# Fitting a minibinder to 5-formyltetrahydrofolate cyclo-ligase

A site that mixes aromatic rings, charged side chains and exposed backbone poses an awkward chemical problem. A binder has to cover the greasy surfaces while offering partners to the polar groups it cuts off from water. Here the site belongs to 5-formyltetrahydrofolate cyclo-ligase from Megasphaera, and the binder is an 85-residue miniprotein.

Target sequence: MLSKKELRKAMNDRLHQLTEGEKAAASAAVCAHLAALPQYQQARSIMAFLHMPDEVSLDGLIQQALADGKEVYVPVCVDKQRIEGRRLYTLEQAVCGAYGIRTAPPDNPRIEADELDVIFVPGLAFDAKGHRLGHGAAYYDRFLAGKGRAAAIAAAWDVQLVPDVPVEAHDIVMTDIVTDKQHLVIHP

Starting binder: MEKEVILIVAQEGLHVKIEELGLFISPTSLGFLYVAVDEDGEYSELNFPPAAPGEPITEKDEDFEVTATLKDKKLILNIKKLEKQ

Predicted starting complex, target first:
């Protein structure tokens, strides 16, 4: 079994090789699969990340959620240890934050994990047991620990599914994994 | 040993692999910067929180100390390999 560092290196290399066309097609399929989920359709509030080049683009899902009258929140780091959700009223409202990353305007309303209905979660890799590999800063693990009833749904390209993700005691298990090719429901 | 790398921040973030320097740099959707340094079997991963323009932030592990400064749409990375002895 690869260590977390070894798996991150392998995944960074794998994802860097995807073409923009492959990423766009797979992201559109993920958004379509997510939009069909009962958890999404019934949700009043969702949290959706504003993707980086090696992440699924949820922009299509965000635009649909806003058109459907849902509250959409995006993750924002508030210090070295914590994130919160911050309201986004339109995709065009996103502003350029640190390192060229899209983020919500600083004065928009905030939300904590236990107030959300669905949290769409990024990661470098996932396995069929619902384990998630991130970039090593544990922000999502800490945020998701407080999620209460919220569904924690991984939104990923199918190539991000791996046989085994190394696990540590405080890692949070996804409730679902949705890729461009499949939907995995994770049972404890 | 010390290196200085200057990168231009693109509108969709800073995402680059520089194989000759063993560097992989990627912003994350959370707003922090992931920097991996791969040198001759040593693989370091450092995460930089969001910072005010011009504010240097230093992160390190046992092999590398990296200072990141974001100013005028440029990311300046100062990379220092640490001696263990």
């Amino acid at each position: 079994m690869l260590s977390k560092k070894e798996l991150r290196k392998a995944m960074n290399d794998r994802l860097h090789q995807l073409t923009e066309g492959e990423k766009a097609a797979a992201s559109a399929a993920v958004c379509a699969h997510l939009a069909a989920l009962p958890q999404y359709q019934q949700a009043r509030s969702i949290m959706a990340f504003l993707h980086m080049p090696d992440e699924v683009s949820l922009d299509g899902l965000i635009q649909q959620a806003l058109a459907d009258g849902k509250e959409v929140y995006v993750p924002v780091c508030v210090d070295k240890q914590r994130i919160e959700g911050r309201r986004l009223y339109t995709l065009e409202q996103a502003v350029c934050g640190a390192y060229g990353i899209r983020t919500a305007p600083p004065d928009n309303p905030r939300i904590e994990a236990d107030e959300l209905d669905v949290i769409f979660v990024p990661g470098l890799a996932f396995d069929a047991k619902g384990h998630r590999l991130g970039h090593g800063a544990a922000y999502y693990d800490r945020f998701l620990a407080g999620k209460g009833r919220a569904a924690a749904i991984a939104a990923a390209w199918d190539v991000q599914l791996v046989p085994d993700v190394p696990v540590e005691a405080h890692d949070i298990v996804m409730t679902d994994i949705v890729t461009d090719k499949q939907h995995l429901v994770i049972h404890p | 040993m010390e290196k200085e790398v200057i990168l231009i921040v693109a509108q969709e973030g800073l995402h680059v692999k520089i194989e000759e320097l063993g560097l992989f740099i990627s912003p994350t959707s959370l707003g922090f910067l992931y920097v991996a340094v791969d040198e001759d079997g040593e693989y370091s991963e450092l995460n930089f929180p969001p910072a005010a323009p011009g504010e240097p932030i230093t992160e390190k592990d046992e092999d590398f100390e990296v200072t990141a400064t974001l100013k005028d749409k440029k990311l300046i990375l100062n990379i220092k390999k640490l001696e263990k002895q």

Every structure and outcome below comes from computational prediction, with no affinity measured in the lab. Each trial edits the baseline, meaning the best design so far.

## Trial 1: p.Gly13Gln

Gly13, in a binder loop, shares a backbone hydrogen bond with the target's Gly100. Replacing it with glutamine is expected to leave affinity about the same. Gln13 finds no lasting partner, which suggests that this hydrogen bond is dispensable. The baseline keeps glycine.

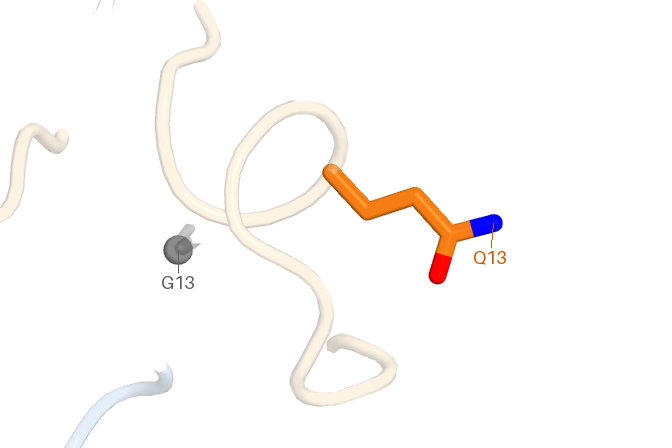
The p.Gly13Gln site, with the old binder overlaid on the new pose and no target residue near enough to draw; close-ups show old side chains in gray, new ones in orange and target residues in blue. In every panel, a dashed line is a polar contact in that particular model; the text follows the consensus of the predictions, so the two can differ.

## Trial 2: p.Glu45Pro

Proline replaces Glu45, a binder strand residue that lies against the target's Lys5 and forms a salt bridge with its Arg8. The edit is expected to reduce affinity sharply. The binder can no longer be placed reliably on the target. Proline removes both the negative charge and a backbone hydrogen bond donor, so it may damage the strand as well as the interface. Glu45 stays.

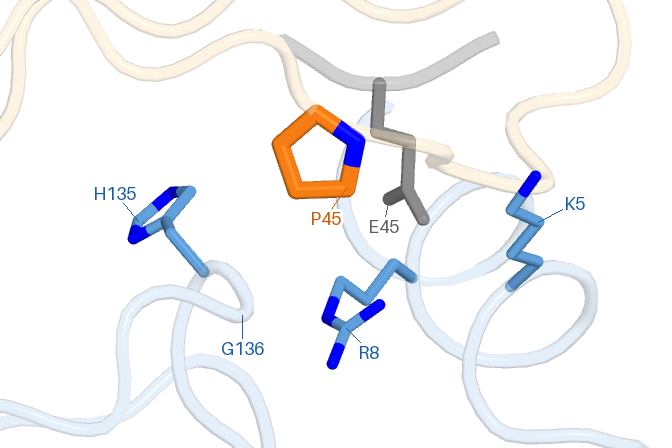
The p.Glu45Pro variant laid onto the earlier design's pose, beside target Lys5, Arg8, His135 and Gly136.

## Trial 3: p.Leu30Trp

The binder's Leu30 reaches from a loop into a pocket lined by target Pro75, Ile83, Tyr139 and Tyr140, while its backbone hydrogen-bonds to that of Cys77. With tryptophan here, predicted affinity hardly moves. Trp30 keeps the backbone bond and trades Pro75 for His135, and binder Phe32 picks up target Lys80. The pocket seems to tolerate extra bulk without rewarding it, and the edit is dropped.

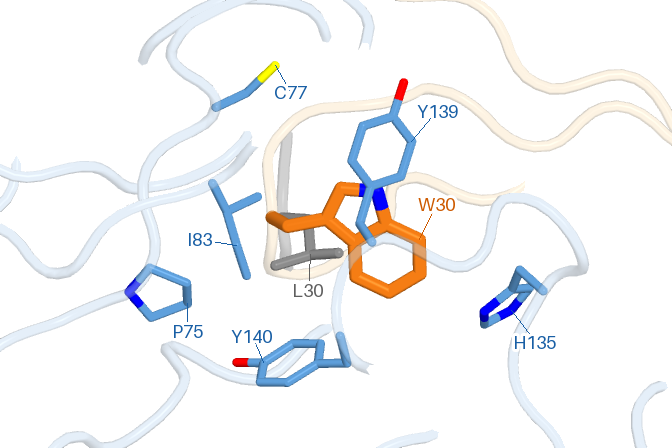
The p.Leu30Trp edit among target Pro75, Cys77, Ile83, His135, Tyr139 and Tyr140.

## Trial 4: p.Glu12Asp

This edit shortens Glu12, a binder loop residue that only grazes target Pro53 and Gly100. No real change in affinity is expected. Asp12 has no persistent contact, although its neighbour Gln11 now meets target Tyr99. Exchanging acids at the fringe probably matters little, and the baseline stands.

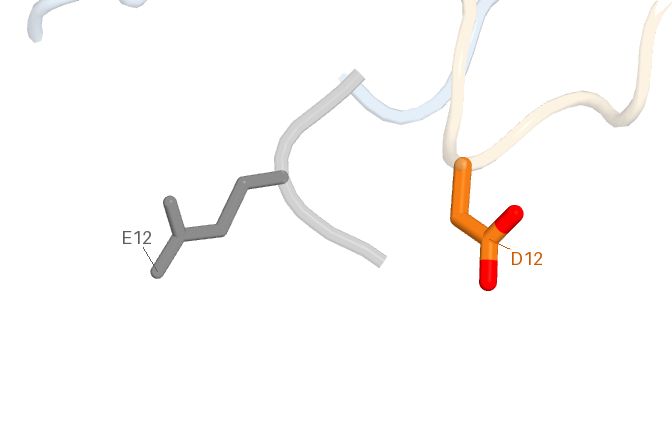
The p.Glu12Asp site, with the old binder overlaid on the new pose and no target residue in drawing range.

## Trial 5: p.Leu70Trp

Leu70 sits on a binder strand and leans on the target's Tyr99. Tryptophan in its place is expected to enhance affinity. Trp70 spans target Ala98, Tyr99 and Gly100, and elsewhere binder His15 gains contact with target His16. The broad, flat indole plausibly covers a stretch of surface that leucine is too small to reach across. This design becomes the baseline.

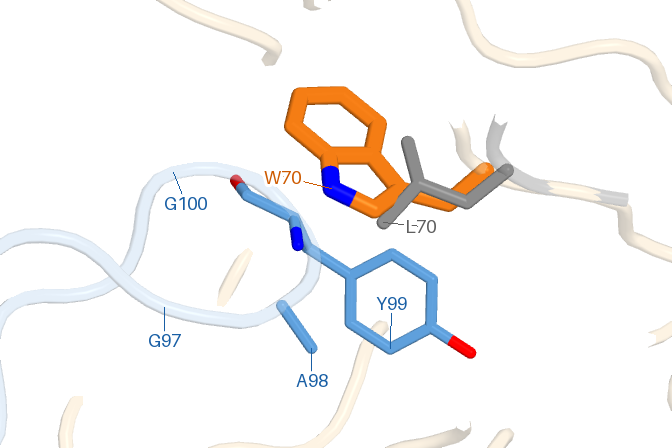
The p.Leu70Trp edit beside target Gly97, Ala98, Tyr99 and Gly100.

## Trial 6: p.Ala51Lys

Lysine replaces Ala51, which brushes the target's Ala98 from a binder loop. Affinity is predicted to stay much as it is. Lys51 makes the same glancing contact, so its added length and charge probably end up in water. The edit is not retained.

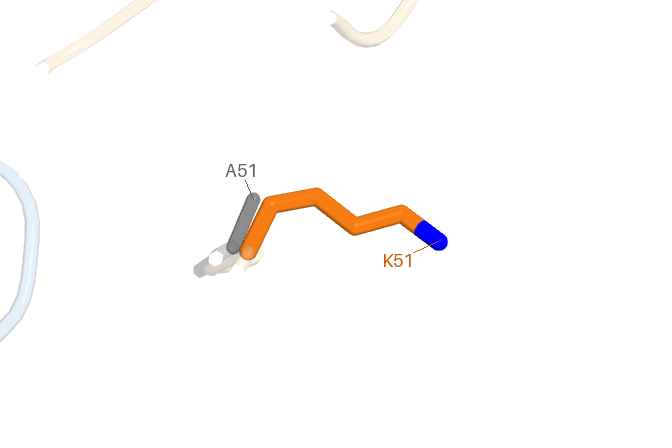
The p.Ala51Lys site, with no target residue close enough to show.

## Trial 7: p.Leu30Met

Binder Leu30, still surrounded by target Pro75, Ile83, Tyr139 and Tyr140 and bonded to the Cys77 backbone, now becomes methionine. The swap is expected to enhance affinity, and it enters the baseline. Met30 keeps the backbone bond and touches Ile83 and Tyr140, but gives up Pro75 and Tyr139. A flexible, unbranched chain may settle in with less strain, though the contacts alone do not explain the gain.

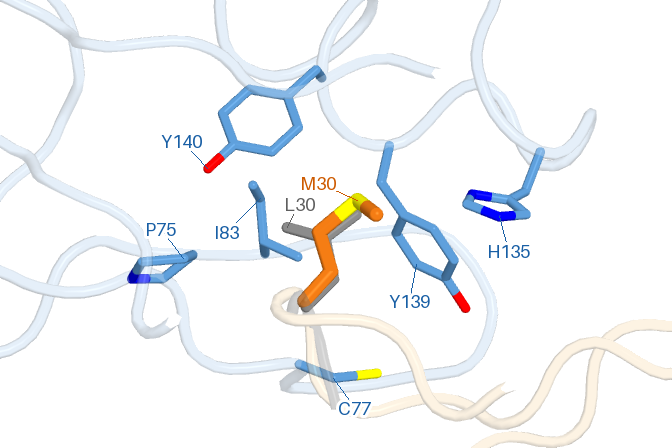
The p.Leu30Met edit with target Pro75, Cys77, Ile83, His135, Tyr139 and Tyr140.

## Trial 8: p.Met30Ala and p.Phe32His

Alanine replaces binder Met30, whose side chain meets target Ile83 and Tyr140. On the adjoining strand, histidine replaces Phe32, which rests against target His135, Ala137 and Tyr139. Together the edits are expected to enhance affinity, and both are carried forward.

Ala30 holds on to the Cys77 backbone bond and Tyr140, while His32 retains only Tyr139. Fewer contacts are no obvious route to a better interface. Smaller residues might let the loop seat more easily, but tryptophan at position 30 carries no clear penalty in trial 3, so size cannot be the whole story. Neither edit can be credited separately.

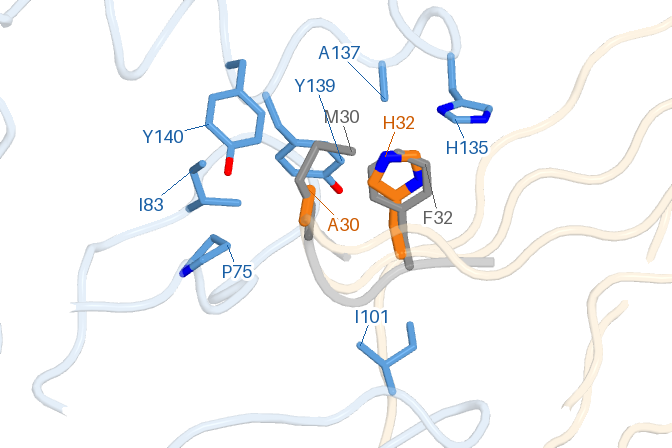
The p.Met30Ala and p.Phe32His edits amid target residues including Ile83, His135, Ala137, Tyr139 and Tyr140.

## Trial 9: p.Glu45Ala

The binder's Glu45, partner to target Lys5 and Arg8, is trimmed to alanine. This is expected to reduce affinity. Ala45 engages neither residue, and glutamate remains in the baseline. Because alanine leaves the backbone chemistry intact, the result points to a contribution from the acidic side chain itself. The larger loss with proline may reflect added backbone disruption.

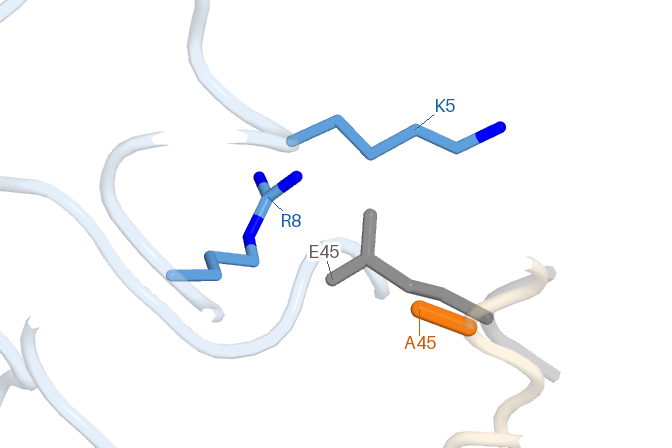
The p.Glu45Ala edit next to target Lys5 and Arg8.

## Trial 10: p.Glu45Lys and p.Asn47Tyr

Lysine replaces binder Glu45 opposite target Lys5 and Arg8. Along the same strand, tyrosine replaces Asn47, which hydrogen-bonds to the backbone of target His135 and touches Ala137. The pair is expected to reduce affinity greatly and is discarded.

The binder shifts on the target. The backbone of Lys45 now bonds to target Lys80, while Tyr47 bonds to the backbone of Cys77 and Val78 and lies against Val78 and Asp79. Binder His15 loses target Pro53 and Asp54, and binder Lys17 loses its salt bridge to Asp13. Repulsion between the new lysine and the basic helix is a plausible cause, but the bulky tyrosine may share the blame.

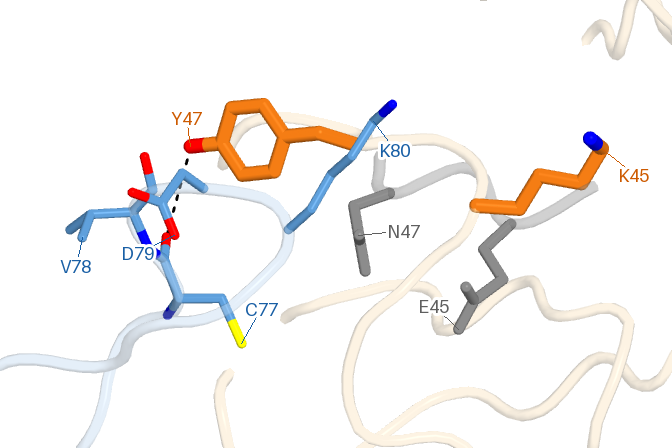
The p.Glu45Lys and p.Asn47Tyr edits, with the old binder overlaid on the new pose, near target Cys77, Val78, Asp79 and Lys80.

## Trial 11: p.His15Asn

His15, in a binder loop, rests on the target's Pro53 and Asp54. Asparagine is expected to give about the same affinity. Asn15 keeps only Pro53, while the backbone bond between binder Gly13 and target Gly100, absent from the current baseline, reappears. These small changes may offset each other. Histidine stays.

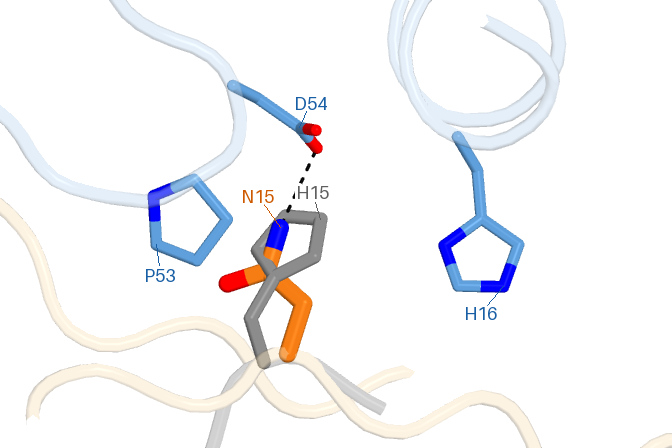
The p.His15Asn edit alongside target His16, Pro53 and Asp54.

## Trial 12: p.Leu14Met

Methionine replaces Leu14, a binder loop residue in contact with target Tyr99. Predicted affinity is essentially unchanged, so leucine remains. Met14 has no consistent partner, but other binder residues adjust: Glu12 meets target Arg102, Gly13 bonds to the Gly100 backbone, and Pro27 exchanges Met52 for Tyr99. That rearrangement may make up for the lost contact.

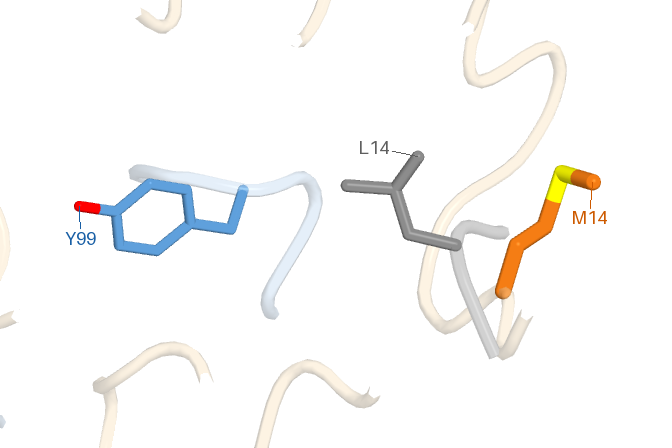
The p.Leu14Met edit with target Tyr99.

## Trial 13: p.Leu14Met and p.Phe24Tyr

The same edit to binder Leu14, beside target Tyr99, now comes with tyrosine in place of Phe24, a strand residue lying against target Asn12. The combination is expected to be roughly neutral for affinity. Met14 skims target Pro53, Tyr24 stays on Asn12, and binder Pro27 again swaps Met52 for Tyr99. The added hydroxyl appears to find no useful partner, and neither edit is kept.

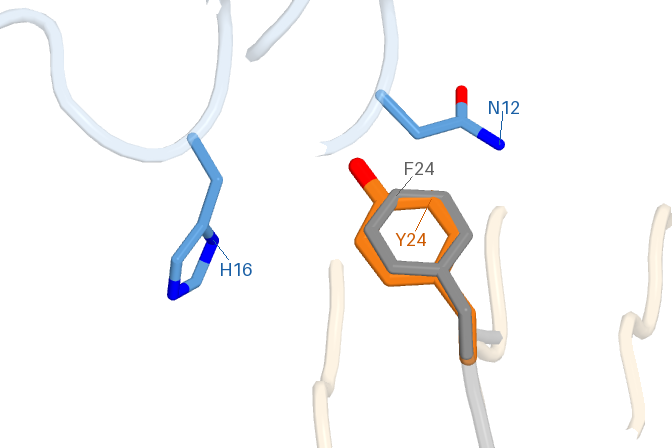
The p.Phe24Tyr edit near target Asn12 and His16.

## Trial 14: p.Ala36Ser

Ala36 lies on a binder strand with no regular contact to the target. Changing it to serine leaves expected affinity about level. Ser36 is just as uninvolved, which likely explains the result, and the baseline is unchanged.

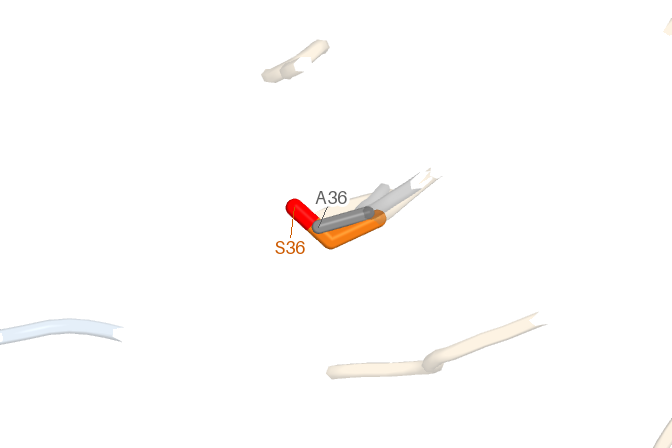
The p.Ala36Ser site, with no target residue near enough to appear.

## Trial 15: p.Ser29Tyr

From a binder loop, Ser29 touches target Phe49 and hydrogen-bonds to Glu55. Putting tyrosine here is expected to reduce affinity substantially. Tyr29 reaches target Pro122 and Tyr140 but abandons both original partners. Binder His15 gains a hydrogen bond to target Asp54, yet binder Tyr43 loses its packing against Lys5, and binder Glu59 its salt bridge with Lys80. The ring seems too large for this polar niche, disturbing even distant contacts. Serine is retained.

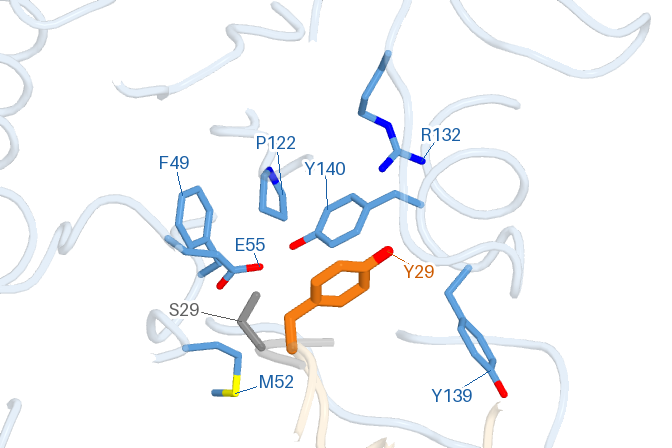
The p.Ser29Tyr edit among target residues including Phe49, Glu55, Pro122 and Tyr140.

## Trial 16: p.Leu33Tyr and p.Trp70Phe

Two binder strand residues change together. Leu33, which touches target Tyr99, becomes tyrosine, and Trp70, which covers Ala98 through Gly100, becomes phenylalanine. The edits are expected to reduce affinity by a wide margin, and neither is adopted.

Tyr33 hydrogen-bonds to the Tyr99 backbone and contacts Tyr99 and Ile101, and binder Ala30 gains target Tyr139. Phe70, however, reaches only Tyr99. A cost from losing the indole's coverage would agree with trial 5, although crowding by Tyr33 could also contribute.

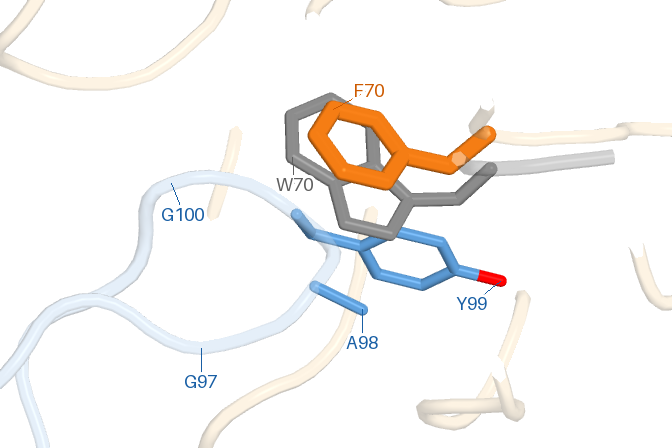
The p.Trp70Phe edit beside target Gly97, Ala98, Tyr99 and Gly100.

## The final design: p.Leu30Ala, p.Phe32His and p.Leu70Trp

The best design overall is the one from trial 8. Its interface is confidently modelled, and its three changes together are expected to enhance affinity greatly over the starting binder.

Final sequence: MEKEVILIVAQEGLHVKIEELGLFISPTSAGHLYVAVDEDGEYSELNFPPAAPGEPITEKDEDFEVTATWKDKKLILNIKKLEKQ

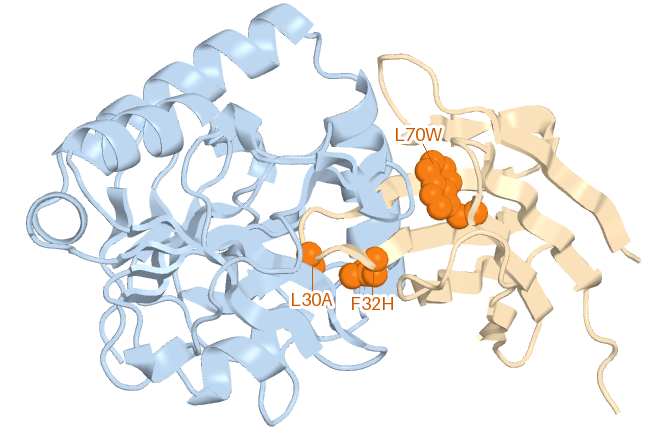
The whole final complex, with the target in pale blue, the binder in pale orange and side chains that differ from the start as orange spheres.

## What this target wants from a binder

The predictions favor broad aromatic cover over the target's Ala98, Tyr99 and Gly100. Tryptophan at binder position 70 supplies it, with Leu14, Leu33 and Leu75 also gathered around Tyr99. They also favor an acid at binder position 45, facing target Lys5 and Arg8. Further salt bridges join binder Lys17, Asp38 and Glu59 to target Asp13, Lys9 and Lys80 respectively, though no edit tests them directly.

In the pocket, the favored binder has a small hydrogen-bonding residue at position 29 for target Glu55. Every side chain tried at position 30 preserves the backbone bond to target Cys77, and the best combination pairs alanine there with histidine at 32. The edits tried at binder positions 12 to 15, 24, 36 and 51 make little predicted difference.

The predictions argue against removing the acid at 45, especially with proline, and against tyrosine at 29. They also disfavor Lys45 combined with Tyr47, and Tyr33 combined with Phe70. Several of these losing designs form new contacts, so an added contact is best judged alongside whatever it displaces.